# Side-chain swaps in a nanobody against an Agaricineae WH1 domain-containing protein

The target is a WH1 domain-containing protein from Agaricineae.

Target sequence: MPSTSTLSDDEKAKIKSAIPTPKNKVHFGALARIYYAYPQPTKWSYAGLQGALVFSQSNQDNSFHFQMVDLDGTRGVIWDHELYEGLEFNQDRAFFLSFAGDACMIGFVFADESEAKTFFKKVKAKRNNKGSKPKSEKKKVSKGGIDKSMISAPKAGVLIRHGQHF

Starting nanobody, numbered sequentially along the chain: QVQLVESGGGLVQAGGSLRLSCAASGSTENIGSMGWYRQAPGKQREVVATSLFGGRTNYADSVKGRFTISRDNDKNTVDLQMNNLKPEDTADYYCRAEELSPGEEPYTYWGQGTQVTVSS

Structure prediction before any mutation:
């Protein structure tokens, strides 16, 4: 796991505990907050989630994930979003990355701009490299061309749909 | 948009302790880092300690082991516990906050400062 300047050794240990090898591979992690463009798709709202944002890969099926690991306690992974094929990952600002989620645009605010840049590069590299396989058609409804009706529909509890239940 | 108000400064004997507090008000939801800086007469303003949201703290070498920064994100406060104070810690202490909003460029806010005097 690459070293990050915003996470302590104890916090990096929390990542390793929450997302253990050999079942997973952690490509990078950094301190971040999660934002949703919801209920208005043109306004970013803080989702109330902050911690170690991790770009990881499951060794079972080679799927890629954005996962947030709790740094305030011991809850482990408190948010998870699988990367779908064709996901357009954007760097809107030096500290801010975004993509289209299942129900709305999702954004990441990083505490450190150089880590945001590294996170972005790691994601772009893995999405375009030889380890990424064409997958048979699955329920990957969160492709980059997300249906506008899905963006406009989230109700109470929409945060749970974008992360793991906890 | 964000206002920072420091408190807790004053006169203290060498070896003593002080606790500084900084409260942020206004549109505080996007504050990223908060921290304490100081400026002694005739010197440049220097970082003392910083606290990132949800995580890491950093200290100037001259204060490590003596100063402790703590942050309460619910109250939007950042405190600096200063122990074993030395005359060279005498300075104006300023609270700093950096706003990282998805829709805007980063922005830095400063408080007006609180004076700490450490008598020998």
């Amino acid at each position: 796991m690459p070293s990050t300047s915003t996470l302590s050794d104890d916090e990096k240990a929390k990542i390793k505990s929450a997302i253990p090898t050999p079942k997973n591979k952690v490509h990078f992690g950094a301190l971040a907050r999660i934002y949703y463009a919801y209920p208005q798709p043109t306004k970013w709202s803080y989702a109330g989630l902050q911690g170690a944002l991790v770009f990881s890969q499951s060794n079972q099926d080679n799927s890629f994930h954005f996962q947030m690991v709790d740094l305030d306690g011991t809850r482990g992974v408190i948010w998870d979003h699988e990367l779908y094929e064709g996901l357009e990952f954007n760097q809107d600002r030096a500290f801010f990355l975004s993509f289209a989620g299942d129900a709305c645009m999702i954004g990441f605010v990083f505490a450190d701009e150089s880590e945001a840049k590294t996170f972005f590069k790691k994601v772009k590299a893995k999405r375009n490299n030889k380890g990424s396989k064409p997958k048979s058609e699955k329920k990957k409804v969160s492709k980059g061309g997300i249906d506008k009706s899905m963006i406009s529909a989230p109700k109470a509890g929409v945060l749970i749909r974008h992360g793991q239940h906890f | 948009q964000v206002q920072l108000v420091e408190s807790g400064g004053g006169l203290v004997q060498a070896g003593g302790s002080l606790r500084l507090s900084c409260a942020a008000s206004g549109s505080t939801e996007n504050i990223g880092s908060m921290g304490w800086y100081r400026q002694a007469p005739g010197k440049q303003r220097e970082v003392v300690a910083t606290s990132l949201f949800g995580g890491r703290t950093n200290y100037a070498d001259s204060v490590k082991g003596r100063f402790t920064i703590s942050r309460d994100n619910d109250k939007n406060t950042v405190d600096l516990q200063m122990n074993n104070l030395k005359p060279e810690d005498t300075a104006d202490y300023y609270c700093r906050a950096e706003e990282l909003s998805p829709g805007e460029e980063p922005y830095t806010y400063w408080g007006q400062g609180t004076q700490v005097t450490v008598s020998s």

All structures and binding outcomes here are computed predictions, not measurements.

## Round 1: F53→L and E104→Q

In the binder's CDR2, F53 rests against target L31, A32, R33, Q50, F110 and A111. In CDR3, E104 makes a backbone hydrogen bond with target R93. The predicted consequence of the swaps is greatly weakened binding, so the starting design remains the parent sequence. The variant has no reliable docked position. Leucine may cover too little of the aromatic ring's site, but the two swaps cannot be separated.

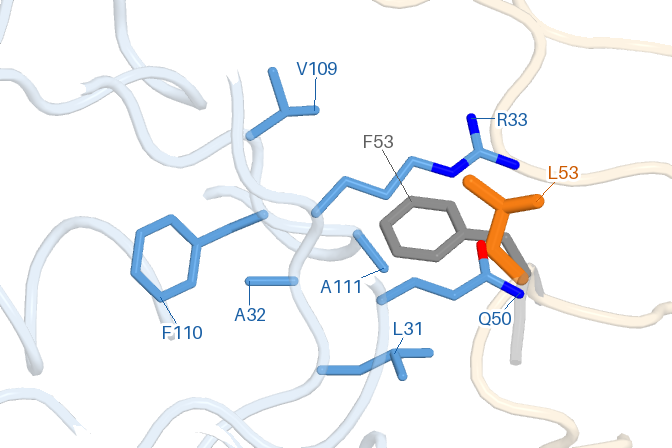
F53→L laid onto the earlier pose near target L31, R33 and F110, with the old side chain gray, the new one orange and target residues blue. Here and below, any dashes link polar atoms that lie close in one sampled model; the description keeps to bonds found in a majority of the models.

## Round 2: G55→I and G103→D

CDR2 residue G55 only grazes target L31, and CDR3 residue G103 forms a backbone hydrogen bond with target R93. The binder with both swaps is predicted to outbind the parent sequence by a wide margin, and replaces it.

I55 nestles against target L31, Q50 and L71, while D103 lies against target W44 and hydrogen-bonds to its backbone. Binder E29 also gains packing and a hydrogen bond at target Y46, although binder P106 leaves target F95. Both new side chains probably use surface that glycine left uncovered, so neither takes sole credit.

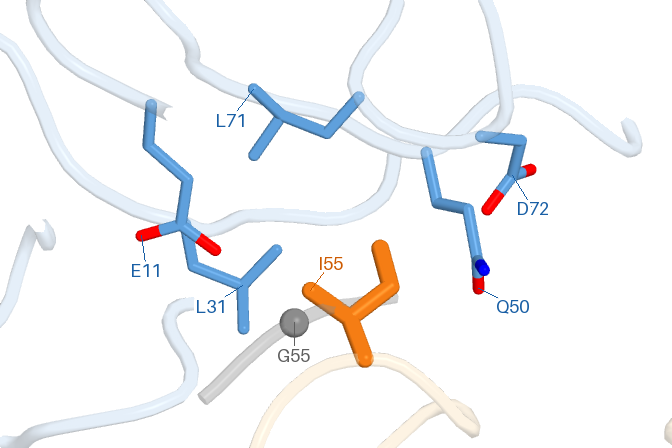
G55→I with target L31, Q50 and L71.

## Round 3: L52→G and I55→F

In CDR2, L52 now contacts target A111, and I55 covers target L31, Q50 and L71. The computed verdict is sharply reduced binding, and the pair is dropped. G52 only brushes target L31, while F55 keeps the isoleucine's partners and adds target D72. Binder R56 loses its packing with target L31. Glycine may loosen the loop, or the larger ring may displace its neighbor.

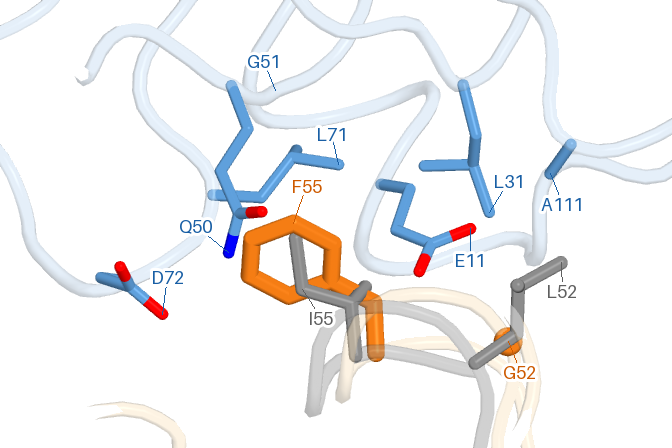
L52→G and I55→F with target L31, L71, D72 and A111.

## Round 4: N30→Y

N30, in CDR1, hydrogen-bonds to target Y35. The swap is evaluated for its predicted effect on binding, and the call is strongly unfavorable, so asparagine stays. Y30 packs with target Y35 and W44 and hydrogen-bonds to the W44 backbone. However, binder P102 loses target Y35 and V109, and binder I55 loses target L71. The ring appears to compete with CDR3 for space, at a cost its own contacts do not repay.

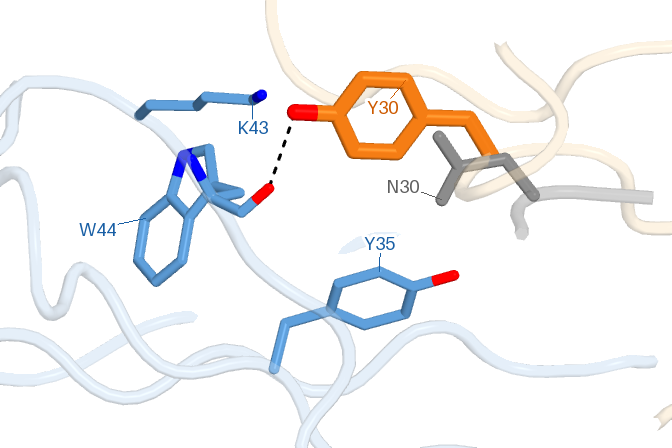
N30→Y with target Y35, K43 and W44.

## Round 5: L52→N and S101→D

Binder L52 leans on target A111, and CDR3 residue S101 lies just within reach of target R93 and F95. The predicted effect on target engagement is an improvement, and this variant becomes the parent sequence.

N52 and D101 touch the same residues as their predecessors. The gains lie elsewhere in CDR2: F53 meets target F110, I55 reaches target D72, and R56 forms a salt bridge with target E115. A subtle reseating of the loops is plausible, and aspartate may suit the nearby positive charge of target R93, but neither swap is isolated.

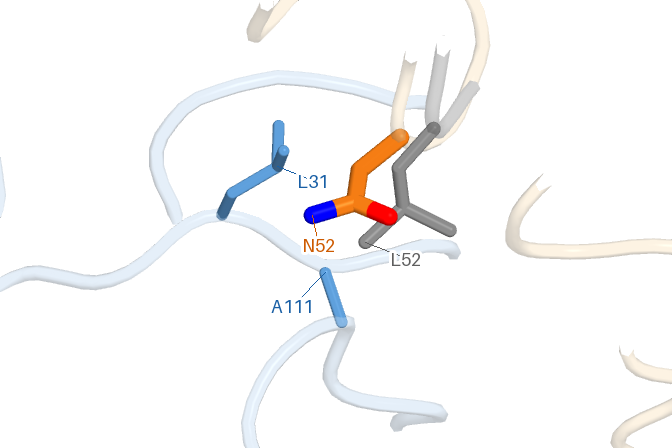
L52→N with target L31 and A111.

## Round 6: D101→G

Binder D101 has only glancing contact with target R93 and F95. The modelled consequence of the swap is much weaker binding, and aspartate is retained. G101 skims target Y35, F95 and V109. Binder D103 trades its hydrogen bond with the target W44 backbone for one with R93, binder E104 loses its bond to R93, and binder N52 leaves target A111. Glycine's flexibility probably unsettles CDR3, suggesting that a residue with little direct contact can still organize its neighbors.

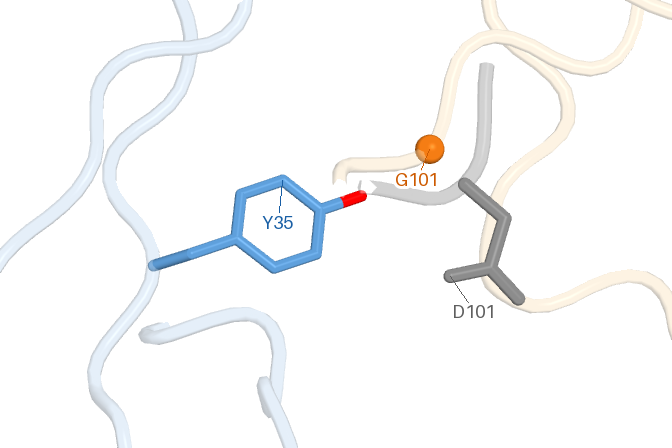
D101→G with target Y35.

## Round 7: N52→F and D103→V

Binder N52 sits against target A111, and binder D103 both packs with target W44 and hydrogen-bonds to its backbone. The binder with these swaps is predicted to underperform the parent sequence badly and is set aside. No dependable pose emerges. Valine's side chain cannot hydrogen-bond and phenylalanine may crowd CDR2, so either could be responsible.

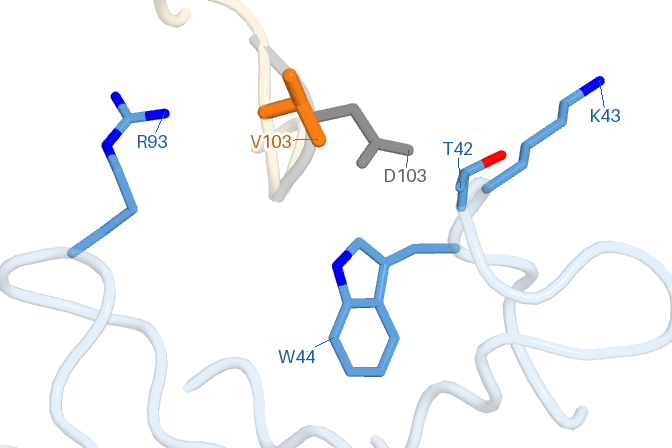
D103→V with target T42, W44 and R93.

## Round 8: F53→P and R56→F

Binder F53 covers target L31, A32, R33, F110 and A111, with a backbone hydrogen bond to Q50. Binder R56, also in CDR2, hydrogen-bonds to target T6, contacts L31 and forms salt bridges with E11 and E115. The verdict is a steep predicted fall in binding, and neither swap is kept. The model cannot place the variant with confidence. Proline removes a ring and a backbone NH, while phenylalanine removes the charge facing the glutamates, and both losses may matter.

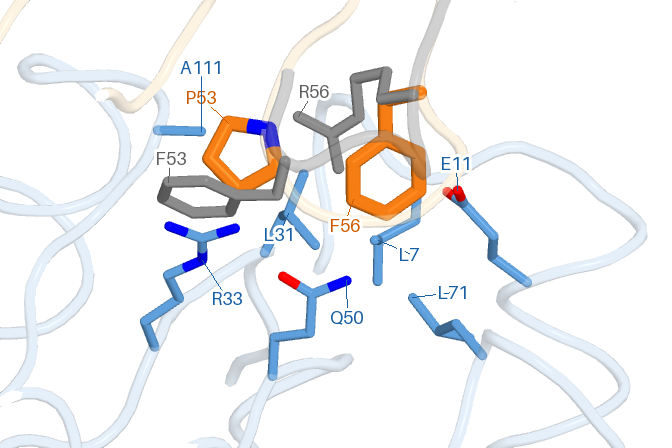
F53→P and R56→F laid onto the earlier pose, with target E11, L31, R33 and Q50.

## Round 9: I55→W and R56→Y

Binder I55 lies along target L31, Q50, L71 and D72, beside binder R56 and its polar links to target T6, E11 and E115. The computed call on this pair is highly unfavorable, leaving the parent sequence unchanged. The nanobody docks differently: W55 meets target A32, R33, V109, F110, A111 and F166, while Y56 contacts A111 and D112 and hydrogen-bonds to the A111 backbone. Added bulk and lost charge probably make the original arrangement hard to hold.

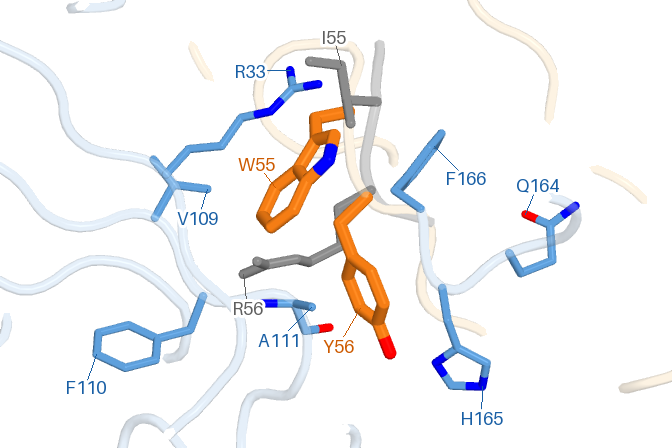
I55→W and R56→Y, with the old binder laid onto the new pose near target R33, A111 and F166.

## Round 10: P102→V and D103→S

In CDR3, P102 tucks among target Y35, W44, F96 and V109 and makes a backbone hydrogen bond with R93. Its neighbor D103 engages target W44. Predicted target engagement is far below that of the parent sequence, and the swaps are discarded. With the pose uncertain, the cause is too. Valine lacks proline's backbone constraint, and serine may be too short to replace aspartate.

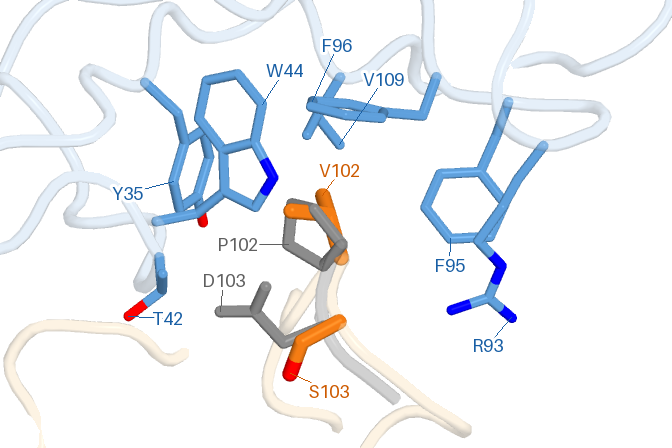
P102→V and D103→S with target Y35, W44, R93 and F96.

## Round 11: F53→L

Binder F53 spans target L31, A32, R33, F110 and A111 and bonds to Q50 through the backbone. The expected consequence of this swap alone is weakened binding, so it is not adopted. L53 retains target L31, A32, R33 and the Q50 bond but no longer reaches F110 or A111, and binder I55 loses target D72. The smaller side chain seems to underfill the site. The penalty is milder than in round 1, which had a different parent sequence and included E104→Q.

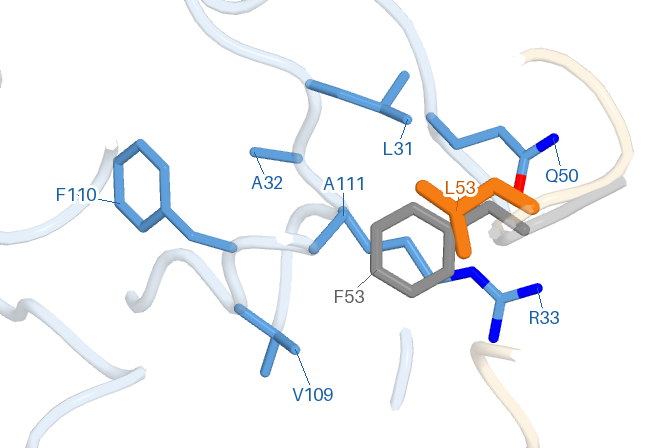
F53→L with target L31, R33, F110 and A111.

## Round 12: R56→N and P106→V

Binder R56 links target T6, E11, L31 and E115, and CDR3 residue P106 rests on target F95. The binder with both swaps is predicted to fall far short of the parent sequence, which stands. Its placement is unresolved. Short, neutral asparagine cannot replace the salt bridges, though losing proline may also disturb CDR3.

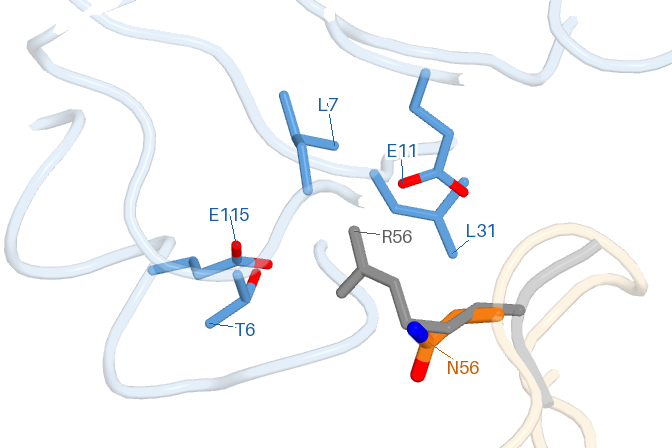
R56→N laid onto the earlier pose, with target T6, E11 and E115.

## Round 13: F53→W

The ring of binder F53 lies over target L31, A32, R33, F110 and A111. The modelled verdict is improved binding, and the variant becomes the parent sequence.

W53 exchanges target F110 for V109 and keeps the other partners, including the backbone bond to Q50. Binder framework residue R71 no longer sits close to the like charge of target R33. The gain comes despite binder I55 losing target D72 and binder R56 losing its bridge to target E11. The order of leucine, phenylalanine and tryptophan suggests that this site rewards a broad aromatic surface.

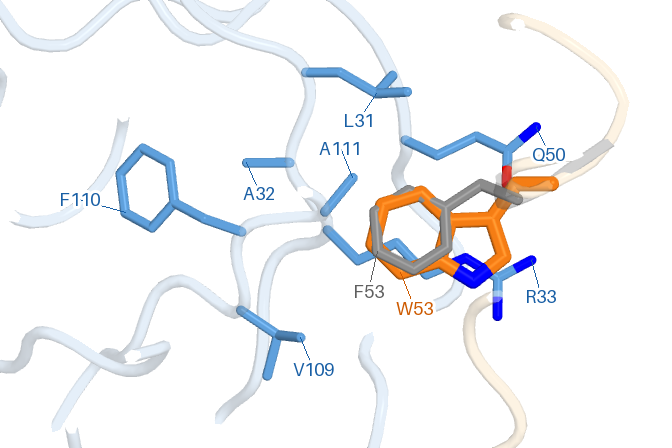
F53→W with target L31, R33, V109 and A111.

## Round 14: R56→L and D101→R

Binder R56 now contacts target T6 and L31, hydrogen-bonding to T6 and pairing with E115. Binder D101 remains at the fringe of target R93 and F95. The predicted call is markedly unfavorable, and both swaps are rejected. No trustworthy complex is obtained. Leucine forfeits the salt bridge, and the new arginine may repel target R93, but their shares are unknown.

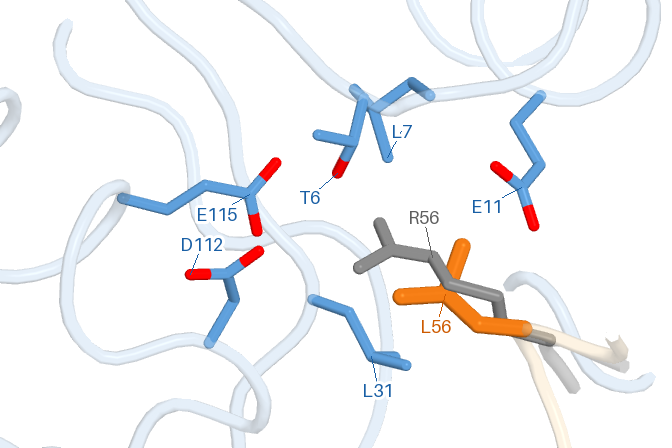
R56→L laid onto the earlier pose, with target T6, L31 and E115.

## Round 15: R56→I

Binder R56 holds the same hydrogen bond to target T6 and salt bridge to E115, and flanks L31. The computed effect of this single swap is a large drop in target engagement, so arginine stays. I56 packs against target E11 and L31 but makes neither polar interaction, and binder E29 loses its hold on target Y46. Hydrophobic contact apparently cannot substitute for a long, charged side chain here, consistent with every earlier pair that removed this arginine.

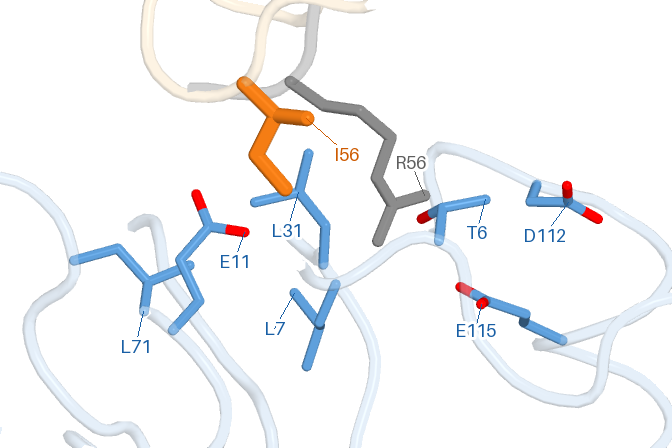
R56→I with target T6, E11, L31 and E115.

## Round 16: E29→D and P102→I

In CDR1, E29 lies against target Y46 and hydrogen-bonds to its backbone. Binder P102 sits among target Y35, W44, F96 and V109. The predicted consequence is severely weakened binding, and the swaps are not carried forward. The variant finds no convincing pose. Aspartate may be too short to reach Y46, and isoleucine may alter the CDR3 turn.

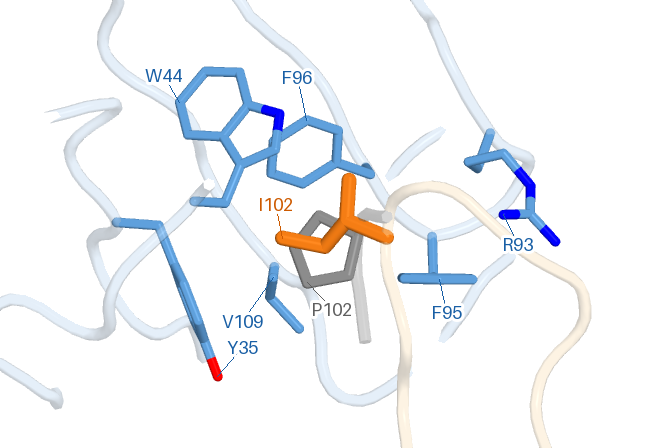
P102→I with target Y35, W44, F96 and V109.

## Resulting design

The best design is the round 13 variant, carrying L52→N, F53→W, G55→I, S101→D and G103→D. It is predicted to bind far better than the starting nanobody, with a confidently modelled interface.

Final sequence: QVQLVESGGGLVQAGGSLRLSCAASGSTENIGSMGWYRQAPGKQREVVATSNWGIRTNYADSVKGRFTISRDNDKNTVDLQMNNLKPEDTADYYCRAEELDPDEEPYTYWGQGTQVTVSS

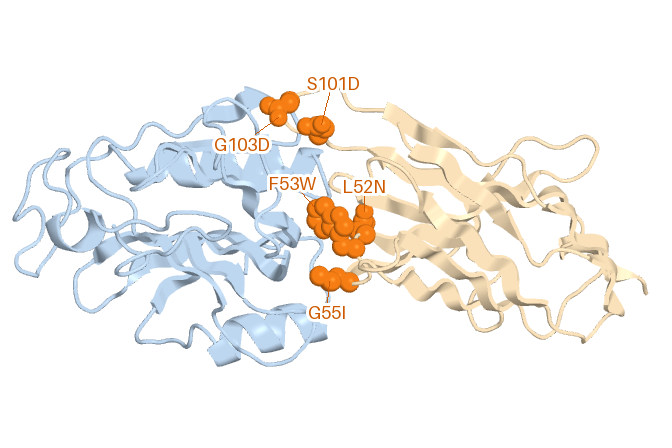
The whole final complex, with the target pale blue, the binder pale orange and side chains that differ from the start as orange spheres.

## What the predictions favor

In CDR2, the predictions favor a large aromatic residue at 53, with tryptophan the best tested, over target L31, A32, R33, V109 and A111. They also favor arginine at 56, facing target T6 and E115. Isoleucine at 55, against target L31, Q50 and L71, and asparagine at 52 belong to the best design, though each arrived with another swap.

In CDR3, the preferred arrangement has aspartate at 101, proline at 102 within the target's aromatic cluster, and aspartate at 103 beside target W44. Evidence for the last two comes only from paired swaps. Binder L100 and P106 cover target F95, while E104 and E105 engage target R93, though none is tested alone. In CDR1, E29 and N30 supply hydrogen bonds to target Y46 and Y35.

The clearest things to avoid are a bulky ring at binder position 30, a smaller side chain at 53, loss of the positive charge at 56 and glycine at 101. New contacts do not help the predicted binding when they displace those that seem to hold the loops in place.